Designing a minibinder against a YaaR family protein

The binder covers a helical face of a YaaR family protein from a Bacillota bacterium, where leucines and a phenylalanine lie among charged and polar side chains. All structures and outcomes here come from prediction rather than measurement.

Target sequence: MKIEPSKRRPTTKESRSPGRKAAIRPAPFAQELREASREEGEDLDELLAKVDELAERLIQAPSLELLEEYKTAVGSFLQRVLARAHRLEERGFIDVRGRRRIFMLLRCVDERLADLAESFVRRQGKGLALVAMLDEIRGLLLDLYF

Starting binder: SERREALSAFVNLFIRGFDADDEDELEEEVEEFISLFELIYGEDMTDEEKEAIRERFREYFEEKR

Co-folded model of the target and the binder:
Amino acid sequence: MKIEPSKRRPTTKESRSPGRKAAIRPAPFAQELREASREEGEDLDELLAKVDELAERLIQAPSLELLEEYKTAVGSFLQRVLARAHRLEERGFIDVRGRRRIFMLLRCVDERLADLAESFVRRQGKGLALVAMLDEIRGLLLDLYF
Amino acid sequence: SERREALSAFVNLFIRGFDADDEDELEEEVEEFISLFELIYGEDMTDEEKEAIRERFREYFEEKR
């Protein structure tokens, strides 16, 4: 099924405001949007790097205390994703399908974190199984990033 | 407060994508919403906050019918 949600944006390659052409510069709206997205991406990059650091430490020396730090770092990343999503929604860049996708991905992260925590309680969170669970969570975070 | 503002923004972001057909789906969506908020913000919702969320979703569901 194909969806064209971005066509509903007033992004406006149809600049029908001729009076604005007195501006000697290129149409800056698209440039401003790209710059804002890059700044948010840089913040998300730092938060994801923290998640990655904690994941590596978890693999090397699993502990419940480190697991809680990892979950907190994931939470911080998700808070920033939500702030970005809220701003995009206010500007009309996210439609109903995009909101549902974000919510679905968040549910998947929640479920995978619960599985991870349960594996520590059952003393099964080690080795290749631990790596696989952390990789799955990271993949979901990347899906929310992009 | 900042917590209440975060909760309100979280509701406003997702409630418009809500598409429950009946009461059972509504309850499931509300439970997932609560779980996600608690995960992301690291604190349990109070019973008062949970009830406010249930009421907000129920109002939206009835409005949308």
């Amino acid at each position: 099924m194909k969806i064209e949600p971005s066509k509903r944006r007033p992004t406006t390659k149809e600049s029908r405001s001729p009076g604005r052409k007195a501006a000697i510069r290129p149409a800056p709206f698209a440039q401003e949007l790209r710059e804002a997205s890059r700044e948010e991406g840089e913040d998300l990059d730092e938060l994801l790097a923290k998640v990655d650091e904690l994941a590596e430490r978890l693999i090397q020396a699993p502990s419940l205390e480190l697991l809680e730090e990892y979950k907190t770092a994931v939470g911080s990343f998700l808070q920033r994703v939500l702030a970005r999503a809220h701003r995009l929604e206010e500007r009309g860049f996210i439609d109903v399908r995009g909101r549902r996708r974000i919510f679905m991905l968040l549910r998947c992260v929640d479920e995978r974190l619960a599985d991870l925590a349960e594996s520590f309680v059952r003393r099964q969170g080690k080795g290749l199984a631990l790596v696989a669970m952390l990789d799955e969570i990271r993949g979901l975070l990347l899906d929310l990033y992009f | 407060s900042e917590r209440r503002e975060a909760l309100s923004a979280f509701v406003n972001l997702f409630i418009r994508g809500f598409d429950a057909d009946d009461e059972d789906e509504l309850e499931e969506e509300v439970e997932e919403f609560i779980s996600l908020f608690e995960l992301i913000y690291g604190e349990d919702m109070t019973d008062e906050e949970k009830e406010a969320i249930r009421e907000r979703f129920r109002e939206y569901f009835e409005e949308k019918r």

The binder has 65 residues, so higher numbers always belong to the target. Each design is compared with the parent sequence, the best one so far.

1. Is tryptophan in place of Leu36 better, worse or a tie? This second-helix leucine rests against the target's Phe103, Leu106, Arg107 and Asp110. Result: Worse, by prediction. No reliable binding arrangement emerges, perhaps because the bulky ring does not fit.

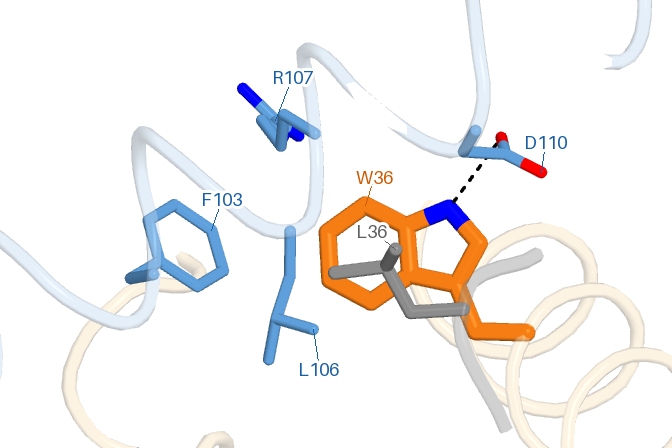
Tryptophan (orange) in place of Leu36 (gray), with target Phe103, Leu106, Arg107 and Asp110 (blue). Dashes in these pictures mark polar contacts in a single prediction; the text follows the consensus of the predictions, so the two can differ.

2. How well does the binder bind with methionine in place of Leu13, leucine in place of Phe14 and valine in place of Ile40? In the first helix, Leu13 touches target Glu89 and Arg99, and Phe14 touches Phe103 and Leu106; in the second, Ile40 meets Leu78, Gln79 and Leu82. Result: Probably about as well as before. Met13 shifts to Leu82, Ala85 and His86, while Leu14 loses Phe103 and Val40 loses Leu82, so gains may offset losses.

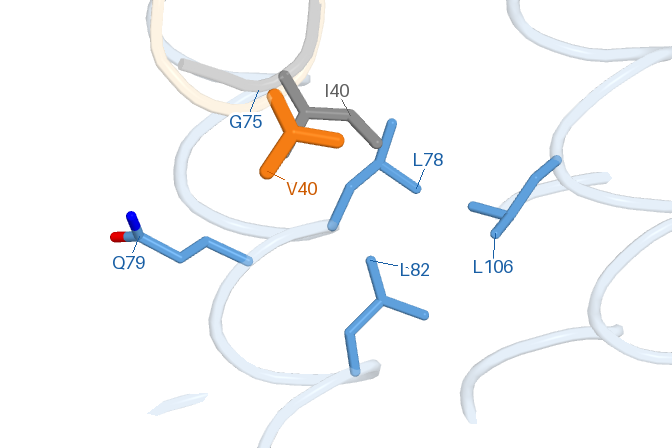
Valine in place of Ile40, near target Leu78, Gln79 and Leu82.

3. Does binding tighten with methionine in place of Leu13, isoleucine in place of Leu36 and valine in place of Ile40? Their target neighbours in the parent include Glu89, Phe103 and Leu78, respectively. Result: Yes, predicted binding is tighter, and this becomes the parent sequence. Met13 meets Ala85 and His86 and forms a backbone hydrogen bond with Arg99. Ile36 keeps Phe103, Leu106 and Arg107, and Val40 keeps its predecessor's contacts. The nonpolar surfaces may fit better, though no single replacement can take credit.

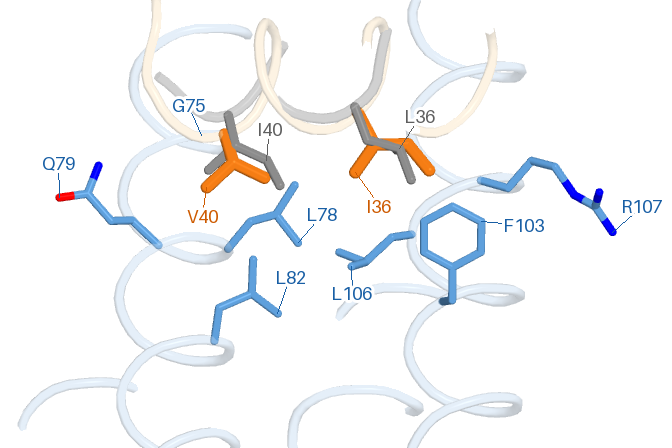
Valine in place of Ile40 and isoleucine in place of Leu36, near target Leu78, Leu82, Phe103 and Leu106.

4. Would tryptophan in place of Met13, which lies against target Ala85 and His86, compromise the hold? Result: Unlikely; the predicted hold stays about the same. Trp13 spreads onto Leu82 and Phe103 and hydrogen-bonds to Glu89, but the binder's Phe14 and Ile36 lose contacts, possibly cancelling the benefit.

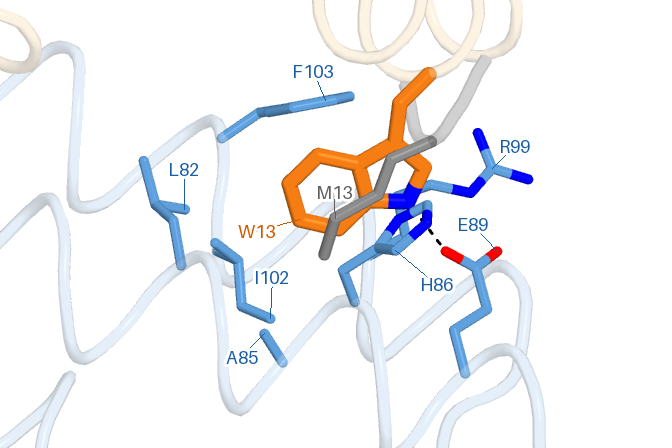
Tryptophan in place of Met13, near target Leu82, Ala85, Glu89 and Phe103.

5. Is affinity gained with leucine in place of Phe14, tryptophan in place of Phe18 and phenylalanine in place of Tyr41? Phe14 sits among target Leu82, Arg99, Ile102, Phe103 and Leu106, the loop's Phe18 touches Phe103, and the second helix's Tyr41 touches Gln79. Result: No, modelled affinity is essentially unchanged. Leu14 keeps only Phe103 and Leu106, Trp18 loses steady contact, and Phe41 stays on Gln79. The contacts do not explain why so little is lost.

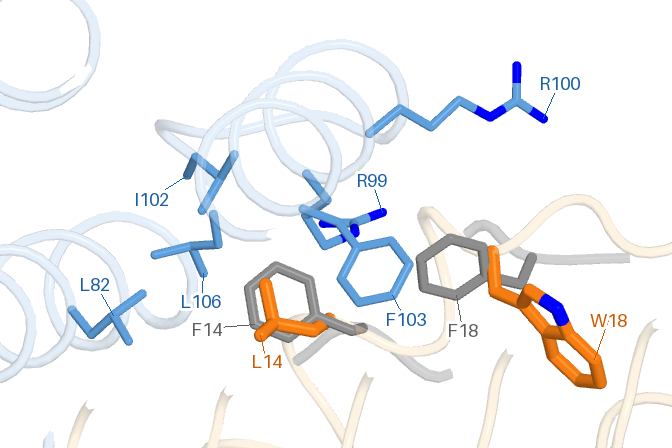
Leucine in place of Phe14 and tryptophan in place of Phe18, near target Ile102, Phe103 and Leu106.

6. Is a design with tyrosine in place of Gly17, isoleucine in place of Ser35 and threonine in place of Ile36 better, worse or a tie? The loop's Gly17 has a backbone hydrogen bond with target Arg100, Ser35 hydrogen-bonds to Asp110, and Ile36 covers Phe103, Leu106 and Arg107. Result: Far worse, by prediction. The binder cannot be placed with confidence. Removing serine's hydroxyl and putting polar threonine against nonpolar residues may both contribute.

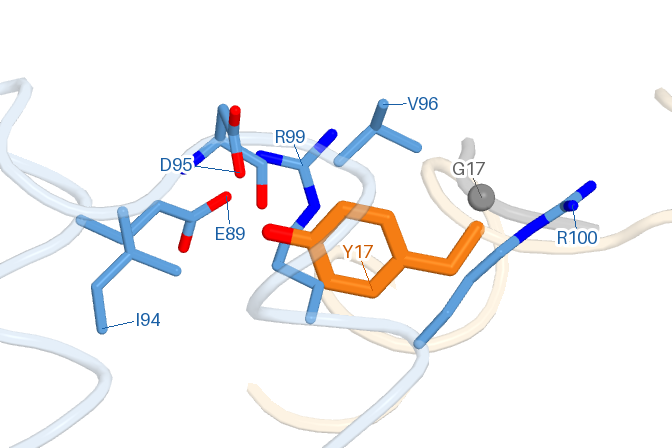
Tyrosine in place of Gly17, laid onto the parent's pose near target Val96, Arg99 and Arg100.

7. How well does the binder bind with lysine in place of Asn12, leucine in place of Ile36 and glutamate in place of Val40? The first helix's Asn12 has no lasting target contact, Ile36 lies on the Phe103 patch, and Val40 meets Leu78, Gln79 and Leu82. Result: Probably far less well than before. No dependable complex emerges. Burying glutamate's charge beside target leucines is a plausible cause, though it is not tested alone.

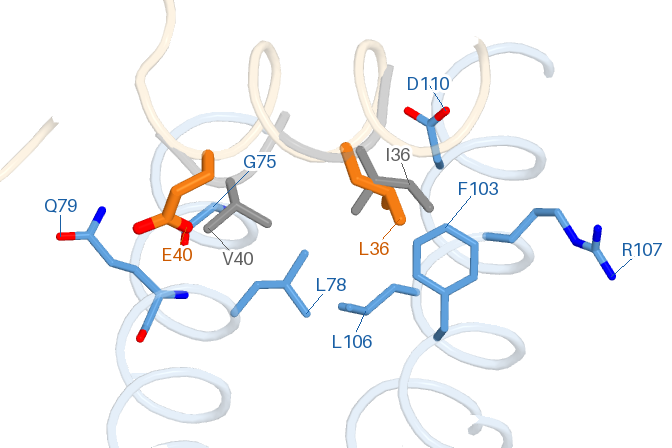
Glutamate in place of Val40 and leucine in place of Ile36, laid onto the parent's pose near target Leu78, Gln79 and Phe103.

8. Does tryptophan in place of Phe10, a first-helix residue touching target Leu82, tighten binding? Result: No, computed binding is essentially unchanged. Trp10 still touches Leu82, and the binder's Ala9 reaches His86. Either aromatic ring seems to serve.

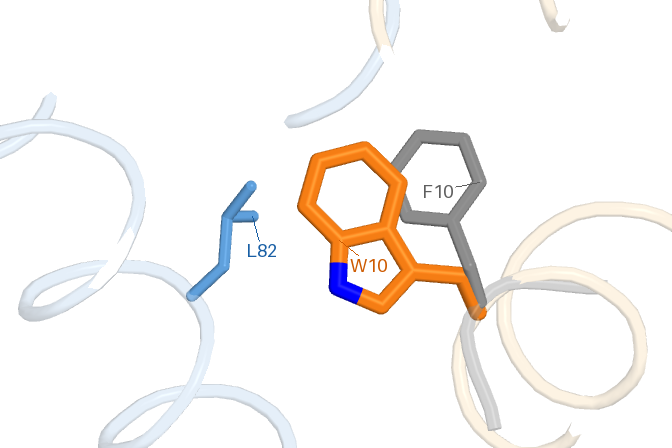
Tryptophan in place of Phe10, beside target Leu82.

9. Would isoleucine in place of Leu39 compromise the hold? This second-helix leucine contacts target Leu78, Asp110 and Leu113. Result: Yes, the predicted hold is far weaker. The binder finds no convincing position. Isoleucine branches closer to the backbone, which may fit poorly here despite its similar size.

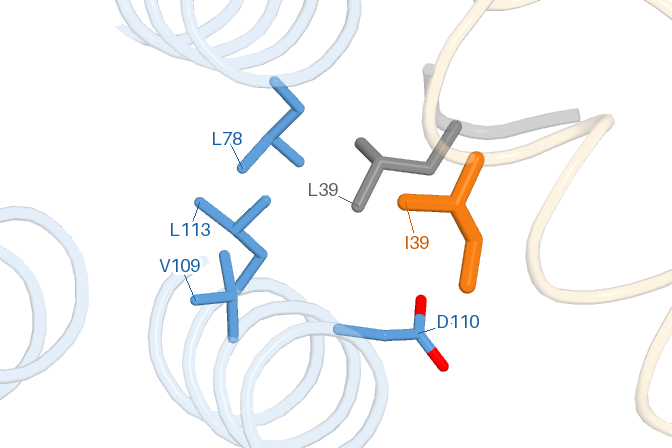
Isoleucine in place of Leu39, near target Leu78, Asp110 and Leu113.

10. Is affinity gained with leucine in place of Phe18, tyrosine in place of Phe33 and leucine in place of Ile36? All three parent residues, from the loop and second helix, touch target Phe103. Result: No, predicted affinity falls. None of the new side chains holds Phe103, although Met13 now reaches it. Poorer enclosure of that ring may explain the decline.

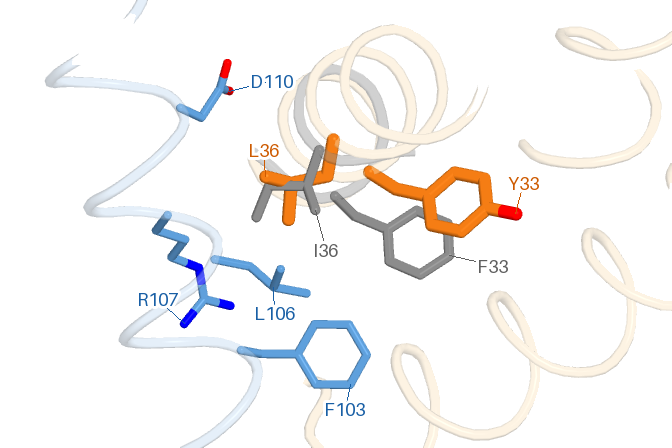
Leucine in place of Ile36 and tyrosine in place of Phe33, near target Phe103, Leu106 and Arg107.

11. Is aspartate in place of Glu32 better, worse or a tie? This second-helix glutamate forms a salt bridge with target Arg107 but lies near the similarly charged Glu111. Result: Better, by prediction, and it becomes the parent sequence. Asp32 keeps the bridge without approaching Glu111, so the shorter side chain probably eases repulsion.

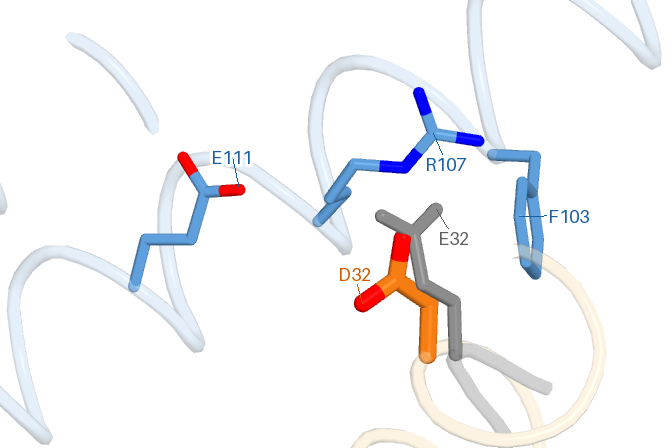
Aspartate in place of Glu32, near target Arg107 and Glu111.

12. How well does the binder bind with tryptophan in place of Asp32 and tyrosine in place of both Ile36 and Val40? Asp32 pairs with target Arg107, while the others cover the patches around Phe103 and Leu78. Result: Probably far less well than before. No reliable arrangement appears. The salt bridge cannot form, and the large rings may crowd the interface.

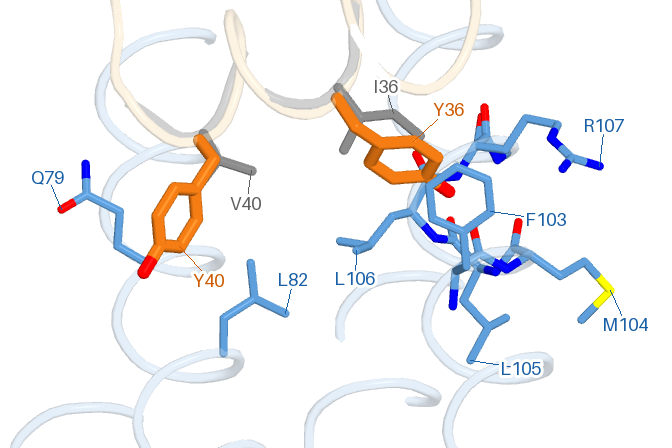
Tyrosine in place of Ile36 and Val40, laid onto the parent's pose near target Leu82, Phe103 and Leu106.

13. Does glutamine in place of Arg65 tighten binding? This residue ends the binder and makes no steady contact with the target. Result: Yes, modelled binding is tighter, and the replacement is kept. Gln65 makes none either. Elsewhere, Met13 settles against target Arg99, and Arg16 pairs with Glu89 while nearing Arg99's like charge. These indirect shifts do not clearly explain the gain.

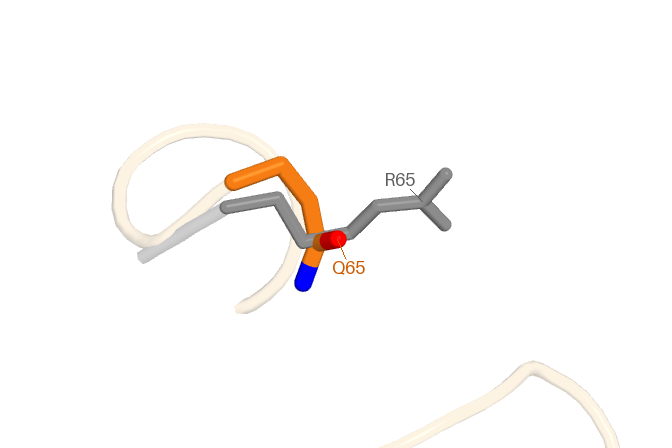
Glutamine in place of Arg65, with no target residue close enough to draw.

14. Would isoleucine in place of Phe10, leucine in place of Glu29 and alanine in place of Leu39 compromise the hold? Phe10 touches target Leu82, the second helix's Glu29 pairs with Arg100 and Arg107, and Leu39 meets Leu78, Asp110 and Leu113. Result: Yes, the expected hold is far weaker. Ile10 keeps Leu82, Leu29 touches Phe103, and Ala39 only grazes Gly75 and Asp110. Lost salt bridges and thinner packing could both matter.

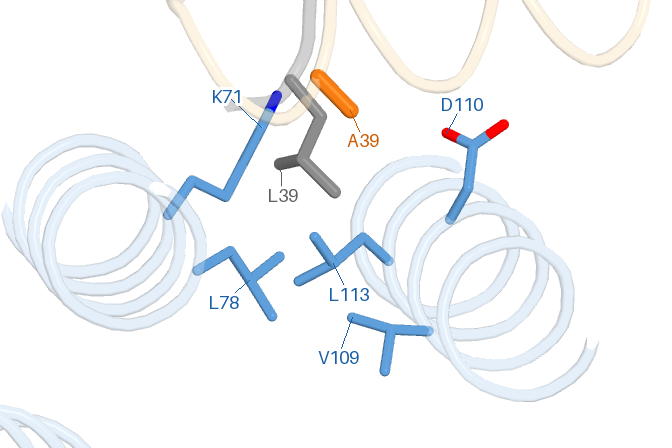
Alanine in place of Leu39, near target Leu78, Asp110 and Leu113.

15. Does lysine in place of Arg16 raise affinity? This loop arginine pairs with target Glu89 but sits near the positive Arg99. Result: No, predicted affinity is about the same. Lys16 keeps the salt bridge and rests against Arg99, consistent with an exchange that preserves charge.

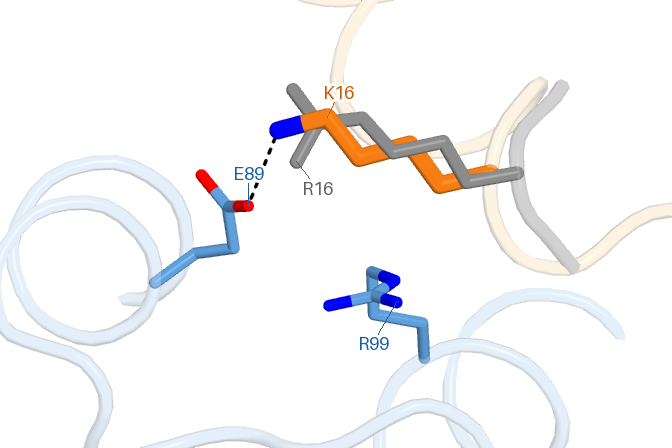
Lysine in place of Arg16, near target Glu89 and Arg99.

16. Is glycine in place of Arg16, that same neighbour of target Glu89 and Arg99, better, worse or a tie? Result: Better, by prediction, and it is carried forward. Gly16 merely brushes Val96. Removing positive charge near Arg99, or freeing the loop, may outweigh the lost salt bridge.

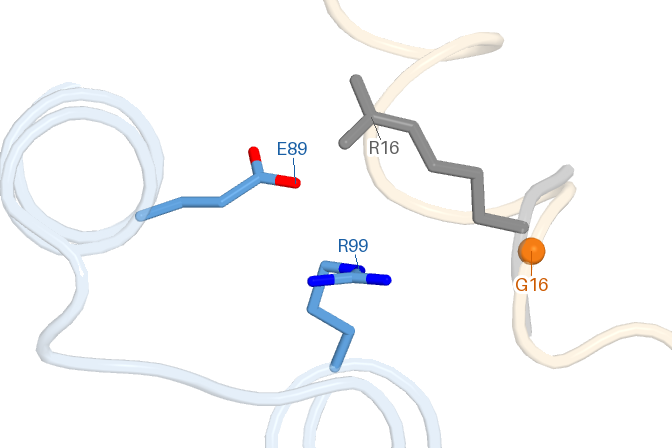
Glycine in place of Arg16, near target Glu89 and Arg99.

17. How well does the binder bind with tryptophan in place of Phe10, valine in place of Gly17 and arginine in place of Leu39? Phe10 touches target Leu82, Gly17 skims Val96 and Arg100, and Leu39 meets Leu78, Asp110 and Leu113. Result: Probably better than before, and all three are kept. Trp10 adds Leu106, Val17 lies against Arg99 and Arg100 with a backbone hydrogen bond to the latter, and Arg39 trades the leucine contacts for a salt bridge with Asp110. Any of these could contribute.

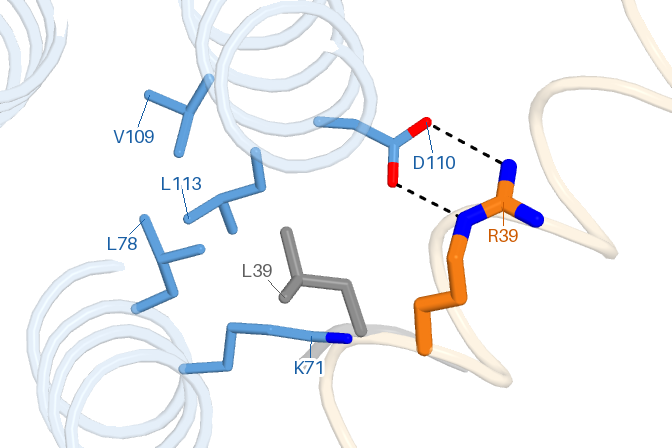
Arginine in place of Leu39, near target Leu78, Asp110 and Leu113.

Design 17 is the best overall, with a confidently modelled interface and predicted binding far better than at the start.

Its sequence: SERREALSAWVNMFIGVFDADDEDELEEEVEDFISIFERVYGEDMTDEEKEAIRERFREYFEEKQ

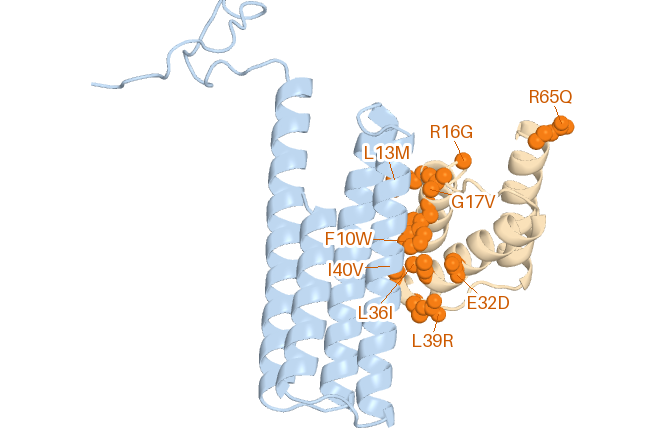
The final complex, with the target pale blue, the binder pale orange and side chains that differ from the start as orange spheres.

What does this target want from a binder? The predictions favor a nonpolar centre: binder Phe14, Phe18, Phe33 and Ile36 around target Phe103, an aromatic ring at position 10 against Leu82, methionine at 13 beside Ala85 and His86, and compact valine at 40 on Leu78. Around it, they favor acidic residues at 29 and 32 facing Arg107, with the shorter aspartate at 32, and glycine over a positive residue at 16. Valine at 17 and arginine at 39, facing Asp110, are supported only as part of a combination.

The predictions argue against tryptophan at 36 and isoleucine at 39. Less certainly, because the replacements come in groups, they also discourage alanine at 39, polar or bulky side chains at 36 and 40, and loosening the enclosure of target Phe103.